The target is the pyrroloquinoline quinone biosynthesis peptide chaperone PqqD from Beijerinckiaceae.

Target sequence: MTEDDFTGEARPYLLRGVRLKHDQVRKCWVLLAPERFLRLNGISVDILQRCDGAAPLARIVDELTQKYQADRAVVERDVRALLAGLYDKRMLGL

Starting nanobody, numbered sequentially along the chain: EVQLVESGGGVVQPGGSLRLSCAASGFTFRYIDSYWYRQAAGIERELIASIDSDGSTNYVKSVKGRFTISRDNSENTMYLQMNSLRAEDTGLYYCAKPRSPFFVLYRNGKIPDLYWGQGTLVTVSS

A model of the two together, with the target as the first chain:
């Protein structure tokens, strides 16, 4: 019997002072934070646009699996890896 | 373990050509944005060319039209074809990739947090 654990039911959100923004000078998307920023690739933008504090991780994975027509296990691994990395950098909450 | 090994540097006369290679291990170029940087003496490393995961390329003005970035996913190798070389192209050339398949971290405003190769020296002199 399998239930979603708290990571599947987690509702990721950007921490205070962290913003997703399109950088018109560099023509790319960035995640802005105090004294640093991340230049994002397209997959990361898609993930972070869904990190609104309301969408469960499981739903984010489902939607991106459908969008990319990809293996769900691979999408989940990539989503979790991105979110874990941002959590470790103090840019994202769960 | 991630490794990047540049080769193909050397001494060349102005107007000449060189092809730099970057052999990768521990990751696959196919899915990752990748970069060539160069560093002239007394200057910070500067981005000169990039290729993203979908194959799109970008160049700084000083090399556009003369340099071509490419990759061969079957050999897991990235290249920089450098034509019409000028004295100001002299420097150490580094290949680089993000530490994350998802983003590049910039701290202190300008310094990207990348994996770097050791560099290959290109000298353009008459």

Every structure and outcome here reflects a prediction model's view of the interface, not a lab measurement.

## Step 1: F102→M

F102→M weakens predicted affinity for the target. In the parent, here the starting nanobody, this CDR3 phenylalanine rests against target helix residues D78, A81 and L82, while its backbone hydrogen bonds to target N41 and S44. With methionine, the binder cannot be placed reliably. A flexible chain probably fills this spot less well than a flat ring, so F102 stays.

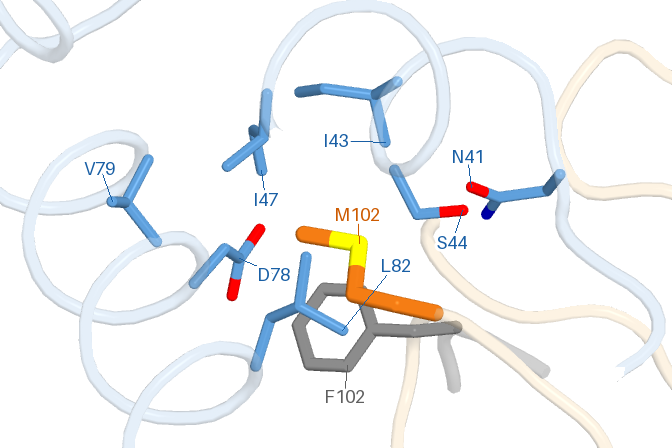
F102→M, with the old side chain gray, the new one orange, and target residues including N41, S44, D78 and L82 blue. In every panel, a dashed line is a polar contact in that particular model; the text counts only contacts that most of the models share.

## Step 2: V104→I + N108→R

Taken together, V104→I + N108→R appear to favor binding in the model. Binder position 104 keeps its backbone hydrogen bond to target R39. Further along CDR3, N108 only grazes target E35, whereas arginine lies against it, pairs with its backbone and forms a salt bridge. That seems the likelier source of the gain, though neither mutation is isolated. Both go into the new parent.

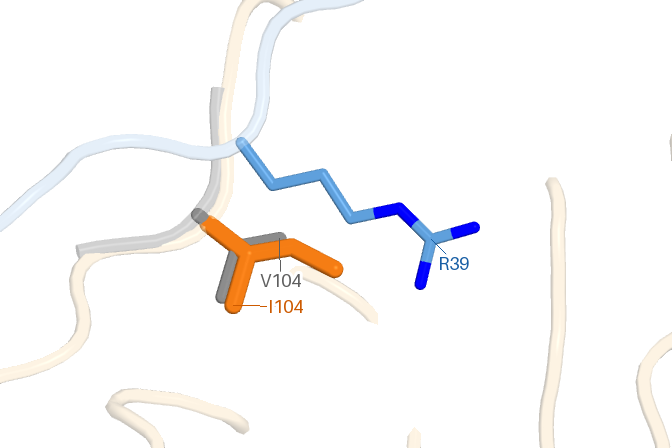
V104→I beside target R39.

## Step 3: I104→Q + R108→Y

Modeled next is I104→Q + R108→Y, which appears to impair binding. Glutamine preserves the backbone bond to target R39. Tyrosine spreads over target E35, R36 and F37 but gives up the salt bridge and backbone bond to E35, which may be the cost. Elsewhere, binder D33 gains a salt bridge to target R39, and binder R107 approaches the similarly positive target R36. The parent stands.

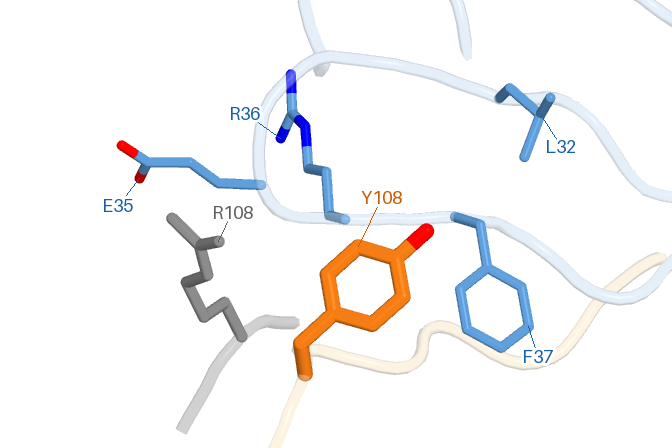
R108→Y with target L32, E35, R36 and F37.

## Step 4: D113→E

For D113→E, the predicted change in binding is a decrease. Neither acid makes a stable target contact from this CDR3 position. Binder I104 gains some packing against target R39, but the contacts don't explain the loss. D113 is retained.

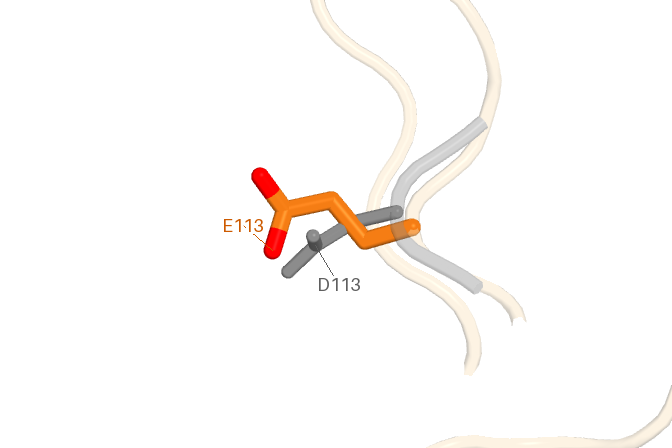
D113→E, with no target residue close enough to draw.

## Step 5: I104→W + Y106→M

I104→W + Y106→M greatly weakens predicted affinity. In the parent, these residues pair backbone to backbone with target strand residues R39 and F37, and the Y106 ring lies against both. The variant has no dependable binding mode and is dropped. Added bulk at 104, the missing ring at 106, or both could be responsible.

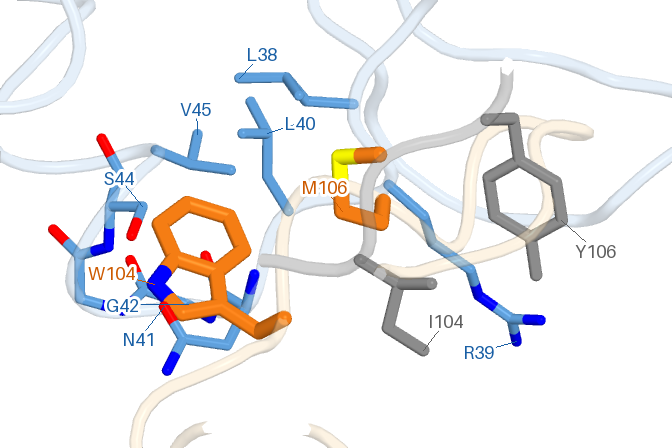
I104→W + Y106→M laid onto the parent's pose, with target residues L38 through V45.

## Step 6: Y106→E + R108→H

As a pair, Y106→E + R108→H appear to strongly disfavor modeled binding. The parent has tyrosine against target F37 and R39, and arginine bridged to target E35, while the variant finds no convincing position. Glutamate offers little hydrophobic surface and histidine is mostly uncharged, so both contacts plausibly suffer. Neither mutation is kept.

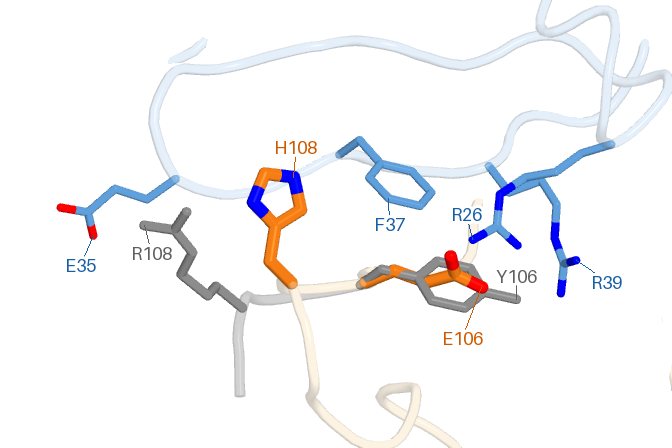
Y106→E + R108→H with target R26, E35, F37 and R39.

## Step 7: F103→Y + R108→G

Here the model is given F103→Y + R108→G, and binding appears severely impaired. Binder F103 normally nestles among target L38, L40, L82 and K89, but the variant's placement is uncertain. A hydroxyl may be unwelcome among those leucines, and glycine cannot form the salt bridge to target E35. The effects can't be separated, and the parent stays.

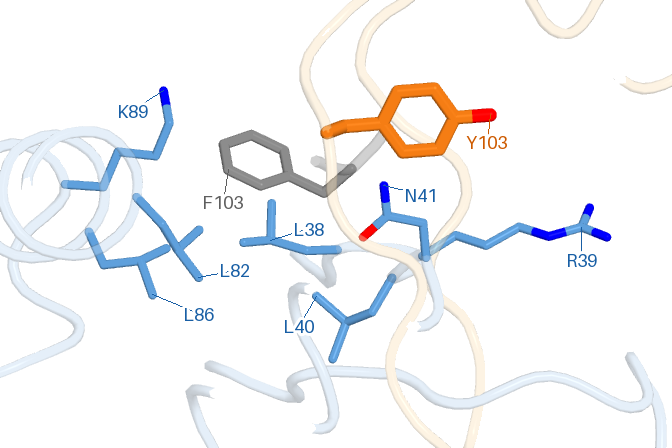
F103→Y laid onto the parent's pose, near target L38, L40, L82, L86 and K89.

## Step 8: Y106→M

The computed effect of Y106→M is a large decrease in binding. Without the ring that covers target F37 and R39, no reliable complex emerges. This mutation alone is therefore enough for a loss like that in step 5. The target strand likely needs a broad aromatic face here, so Y106 remains.

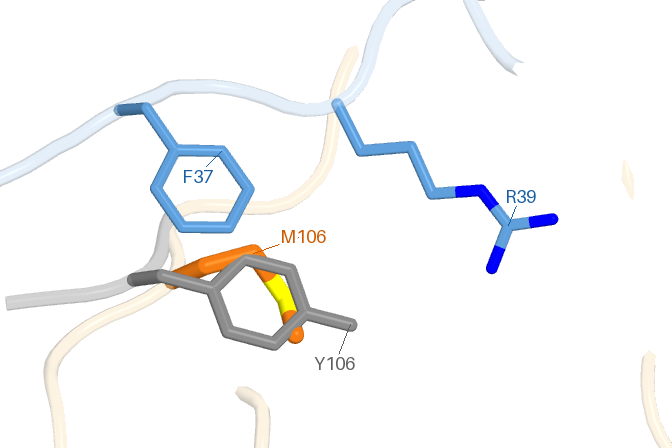
Y106→M beside target F37 and R39.

## Step 9: I32→S

I32→S lowers predicted affinity. This CDR1 position has no lasting contact with the target as either residue, so the interface offers no direct explanation. Isoleucine might support the binder's own loops, and it stays in the parent.

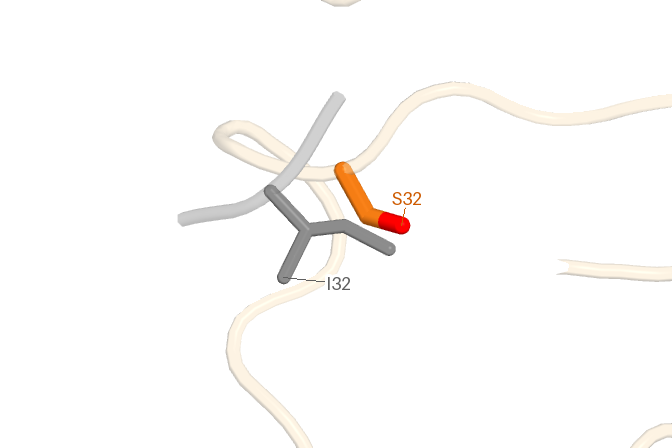
I32→S, with no target residue within drawing range.

## Step 10: P101→L + R108→K

In combination, P101→L + R108→K appear to disfavor binding in the prediction. Leucine keeps the backbone hydrogen bond to target N41. Lysine still touches target E35 and pairs with its backbone, but loses the salt bridge despite its positive charge. That loss, or a looser CDR3 without proline, could explain the result. Both mutations are discarded.

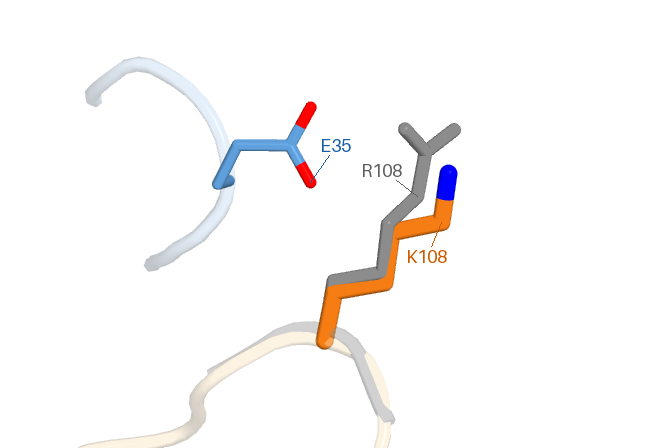
R108→K beside target E35.

## Step 11: P112→T

The case modeled here is P112→T, and it appears to enhance binding. Neither residue holds a target contact, but other parts of the interface shift. Binder D33 gains a salt bridge to target R39, binder I104 settles against that same arginine, and binder R108 loses its packing on target E35. Removing this proline may let CDR3 seat differently. T112 is carried forward.

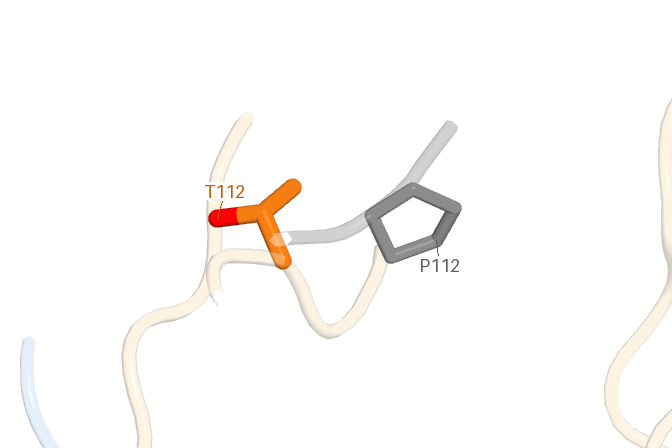
P112→T, with the old binder laid onto the new pose and no target residue near enough to show.

## Step 12: F29→L + D113→E

For F29→L + D113→E, predicted binding increases. Position 29 in CDR1 makes no consistent target contact either way. In the current parent, D113 forms a salt bridge to target K89, and glutamate preserves it. The same mutation was unfavorable in step 4, when that bridge was absent, so the longer acid may suit the new setting, or L29 may help indirectly. Both join the parent.

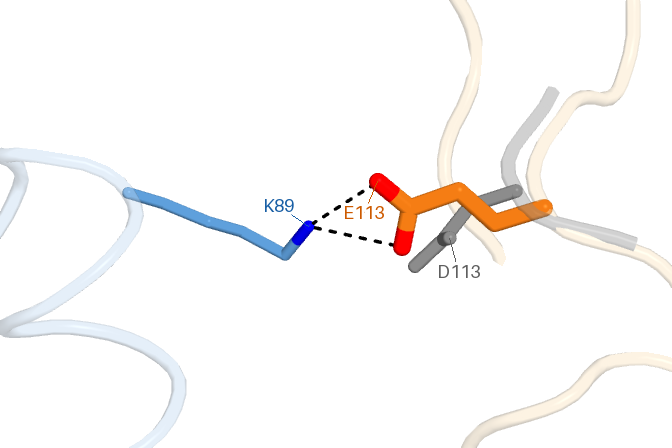
D113→E beside target K89.

## Step 13: I104→Y

I104→Y sharply weakens predicted affinity. Tyrosine keeps both the backbone bond and the packing with target R39, and even adds a hydrogen bond to it, so the contacts don't account for the drop. Perhaps a compact, beta-branched residue better suits this strand pairing. I104 stays.

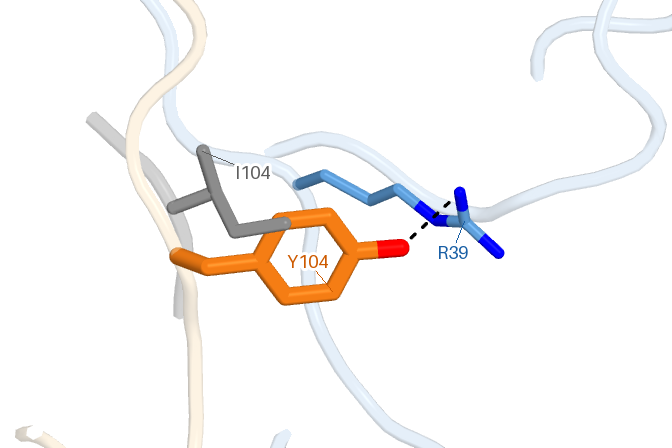
I104→Y beside target R39.

## Step 14: P101→M + I104→P

Taken together, P101→M + I104→P appear to heavily disfavor computed binding. The parent's backbone bonds to target N41 and R39 give way to a complex the model cannot settle on. Proline has no amide hydrogen and fits strands poorly, making 104 a reasonable suspect, though the change at 101 may contribute. The parent is unchanged.

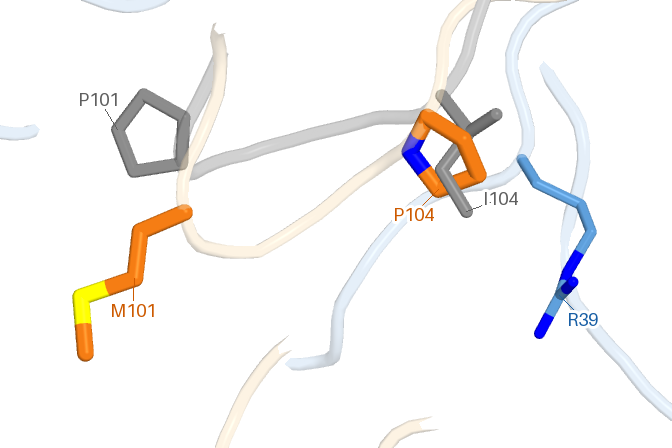
P101→M + I104→P laid onto the parent's pose, beside target R39.

## Step 15: R99→K + Y106→I

When R99→K + Y106→I is modeled, binding appears greatly impaired. Binder position 99 has no persistent target contact before or after, and isoleucine keeps the backbone bond and packing with target F37. The contacts reveal little, although losing the aromatic face would fit step 8. Neither mutation is adopted.

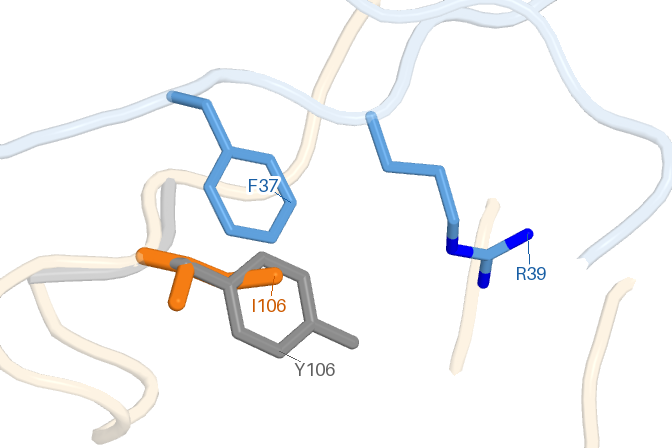
Y106→I with target F37 and R39.

## Step 16: R107→Y

The predicted change in binding for R107→Y is essentially none. Binder R107 lies against target R36, putting positive charges close together. Tyrosine removes that pairing and touches target E35 and R36, while binder R108 regains a backbone bond to E35 that the parent has lost. Since none of this brings a clear gain, the repulsion may be mild. The parent keeps R107.

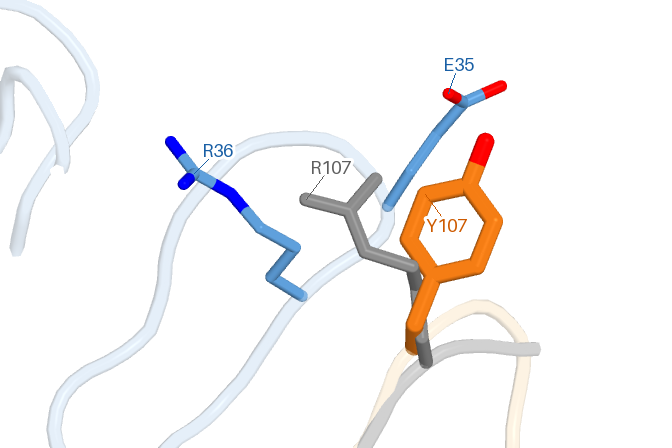
R107→Y with target E35 and R36.

## Step 17: P101→Y

P101→Y reduces expected affinity. The backbone bond to target N41 survives, and binder F103 gains contact with target L86, so no lost interaction explains it. Proline may help shape the loop just ahead of F102, which would also fit the leucine and methionine variants. P101 is kept.

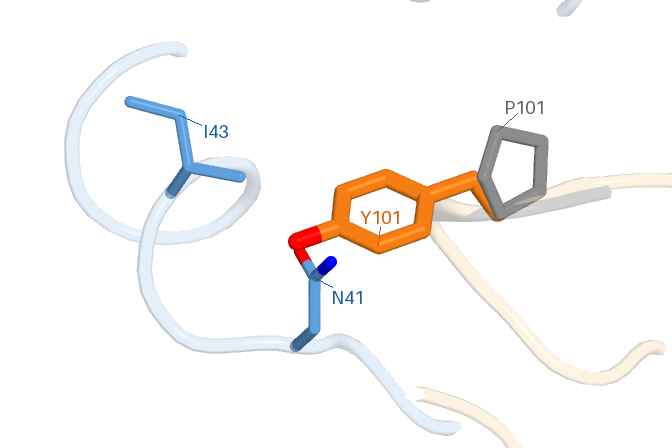
P101→Y with target N41 and I43.

## Step 18: F103→N + R108→S

Jointly, F103→N + R108→S appear to strongly disfavor binding in the model, and no trustworthy placement remains. In this parent R108 only brushes target E35, while F103 still sits among target L38, L40, L82 and K89. Putting a small polar residue in that hydrophobic patch is probably the larger problem, though it is not tested alone. The parent stands.

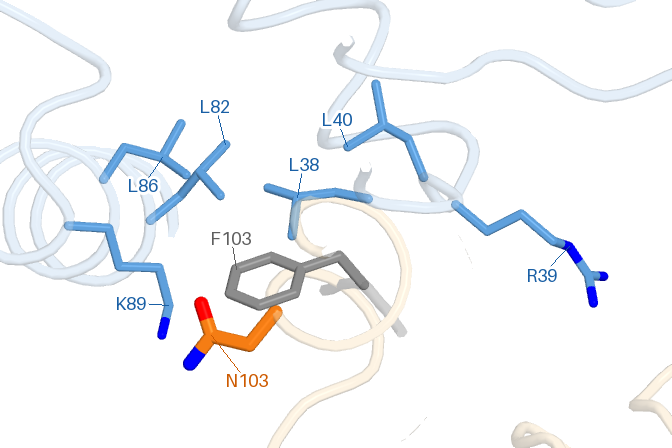
F103→N laid onto the parent's pose, near target L38, L40, L82, L86 and K89.

## Step 19: D33→Y + Y106→G

Modeled in this case is D33→Y + Y106→G, which appears to impair binding severely. The mutations remove the charge that pairs with target R39 and the ring that covers target F37, and the binder no longer docks convincingly. Given step 8, glycine at 106 could be sufficient, leaving the contribution of D33 unclear. Both mutations are dropped.

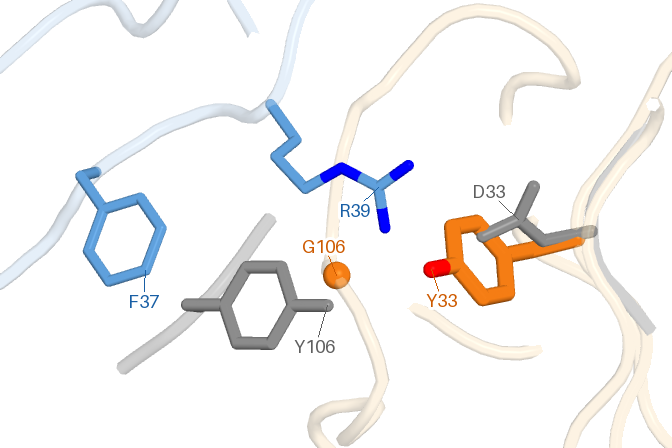
D33→Y + Y106→G laid onto the parent's pose, with target F37 and R39.

## What the predictions favor

The best design comes from step 12 and carries F29→L + V104→I + N108→R + P112→T + D113→E. It is predicted to bind far better than the start, with a confidently modeled interface.

Final sequence: EVQLVESGGGVVQPGGSLRLSCAASGFTLRYIDSYWYRQAAGIERELIASIDSDGSTNYVKSVKGRFTISRDNSENTMYLQMNSLRAEDTGLYYCAKPRSPFFILYRRGKITELYWGQGTLVTVSS

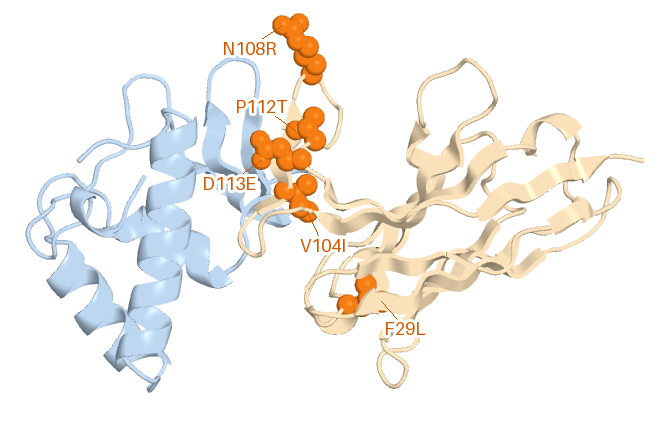
The final complex, with the target pale blue, the binder pale orange, and side chains that differ from the start as orange spheres.

The predictions favor a CDR3 that runs along the target's strand, with binder residues 102, 104 and 106 pairing with the backbone of target N41, R39 and F37. Aromatic side chains appear to anchor it: F102 against the target helix at D78, A81 and L82, F103 in the neighboring leucine patch, and Y106 on target F37. Proline is preferred at binder position 101 and a compact branched residue such as isoleucine at 104. Binder L105 lies against target R36 and L38, but is never varied.

Around that core, the favored design places the acids D33 and E113 opposite target R39 and K89, and has threonine rather than proline at 112. Binder position 107 accepts arginine or tyrosine. Arginine at 108 accompanies an early gain, but its contact with target E35 fades, so its value is less certain.

The predictions argue against removing the rings at binder positions 102 and 106, replacing P101, putting a large aromatic at 104, or trading I32 for serine. Polar residues at 103 and proline at 104 also look best avoided, although that evidence comes only from paired mutations.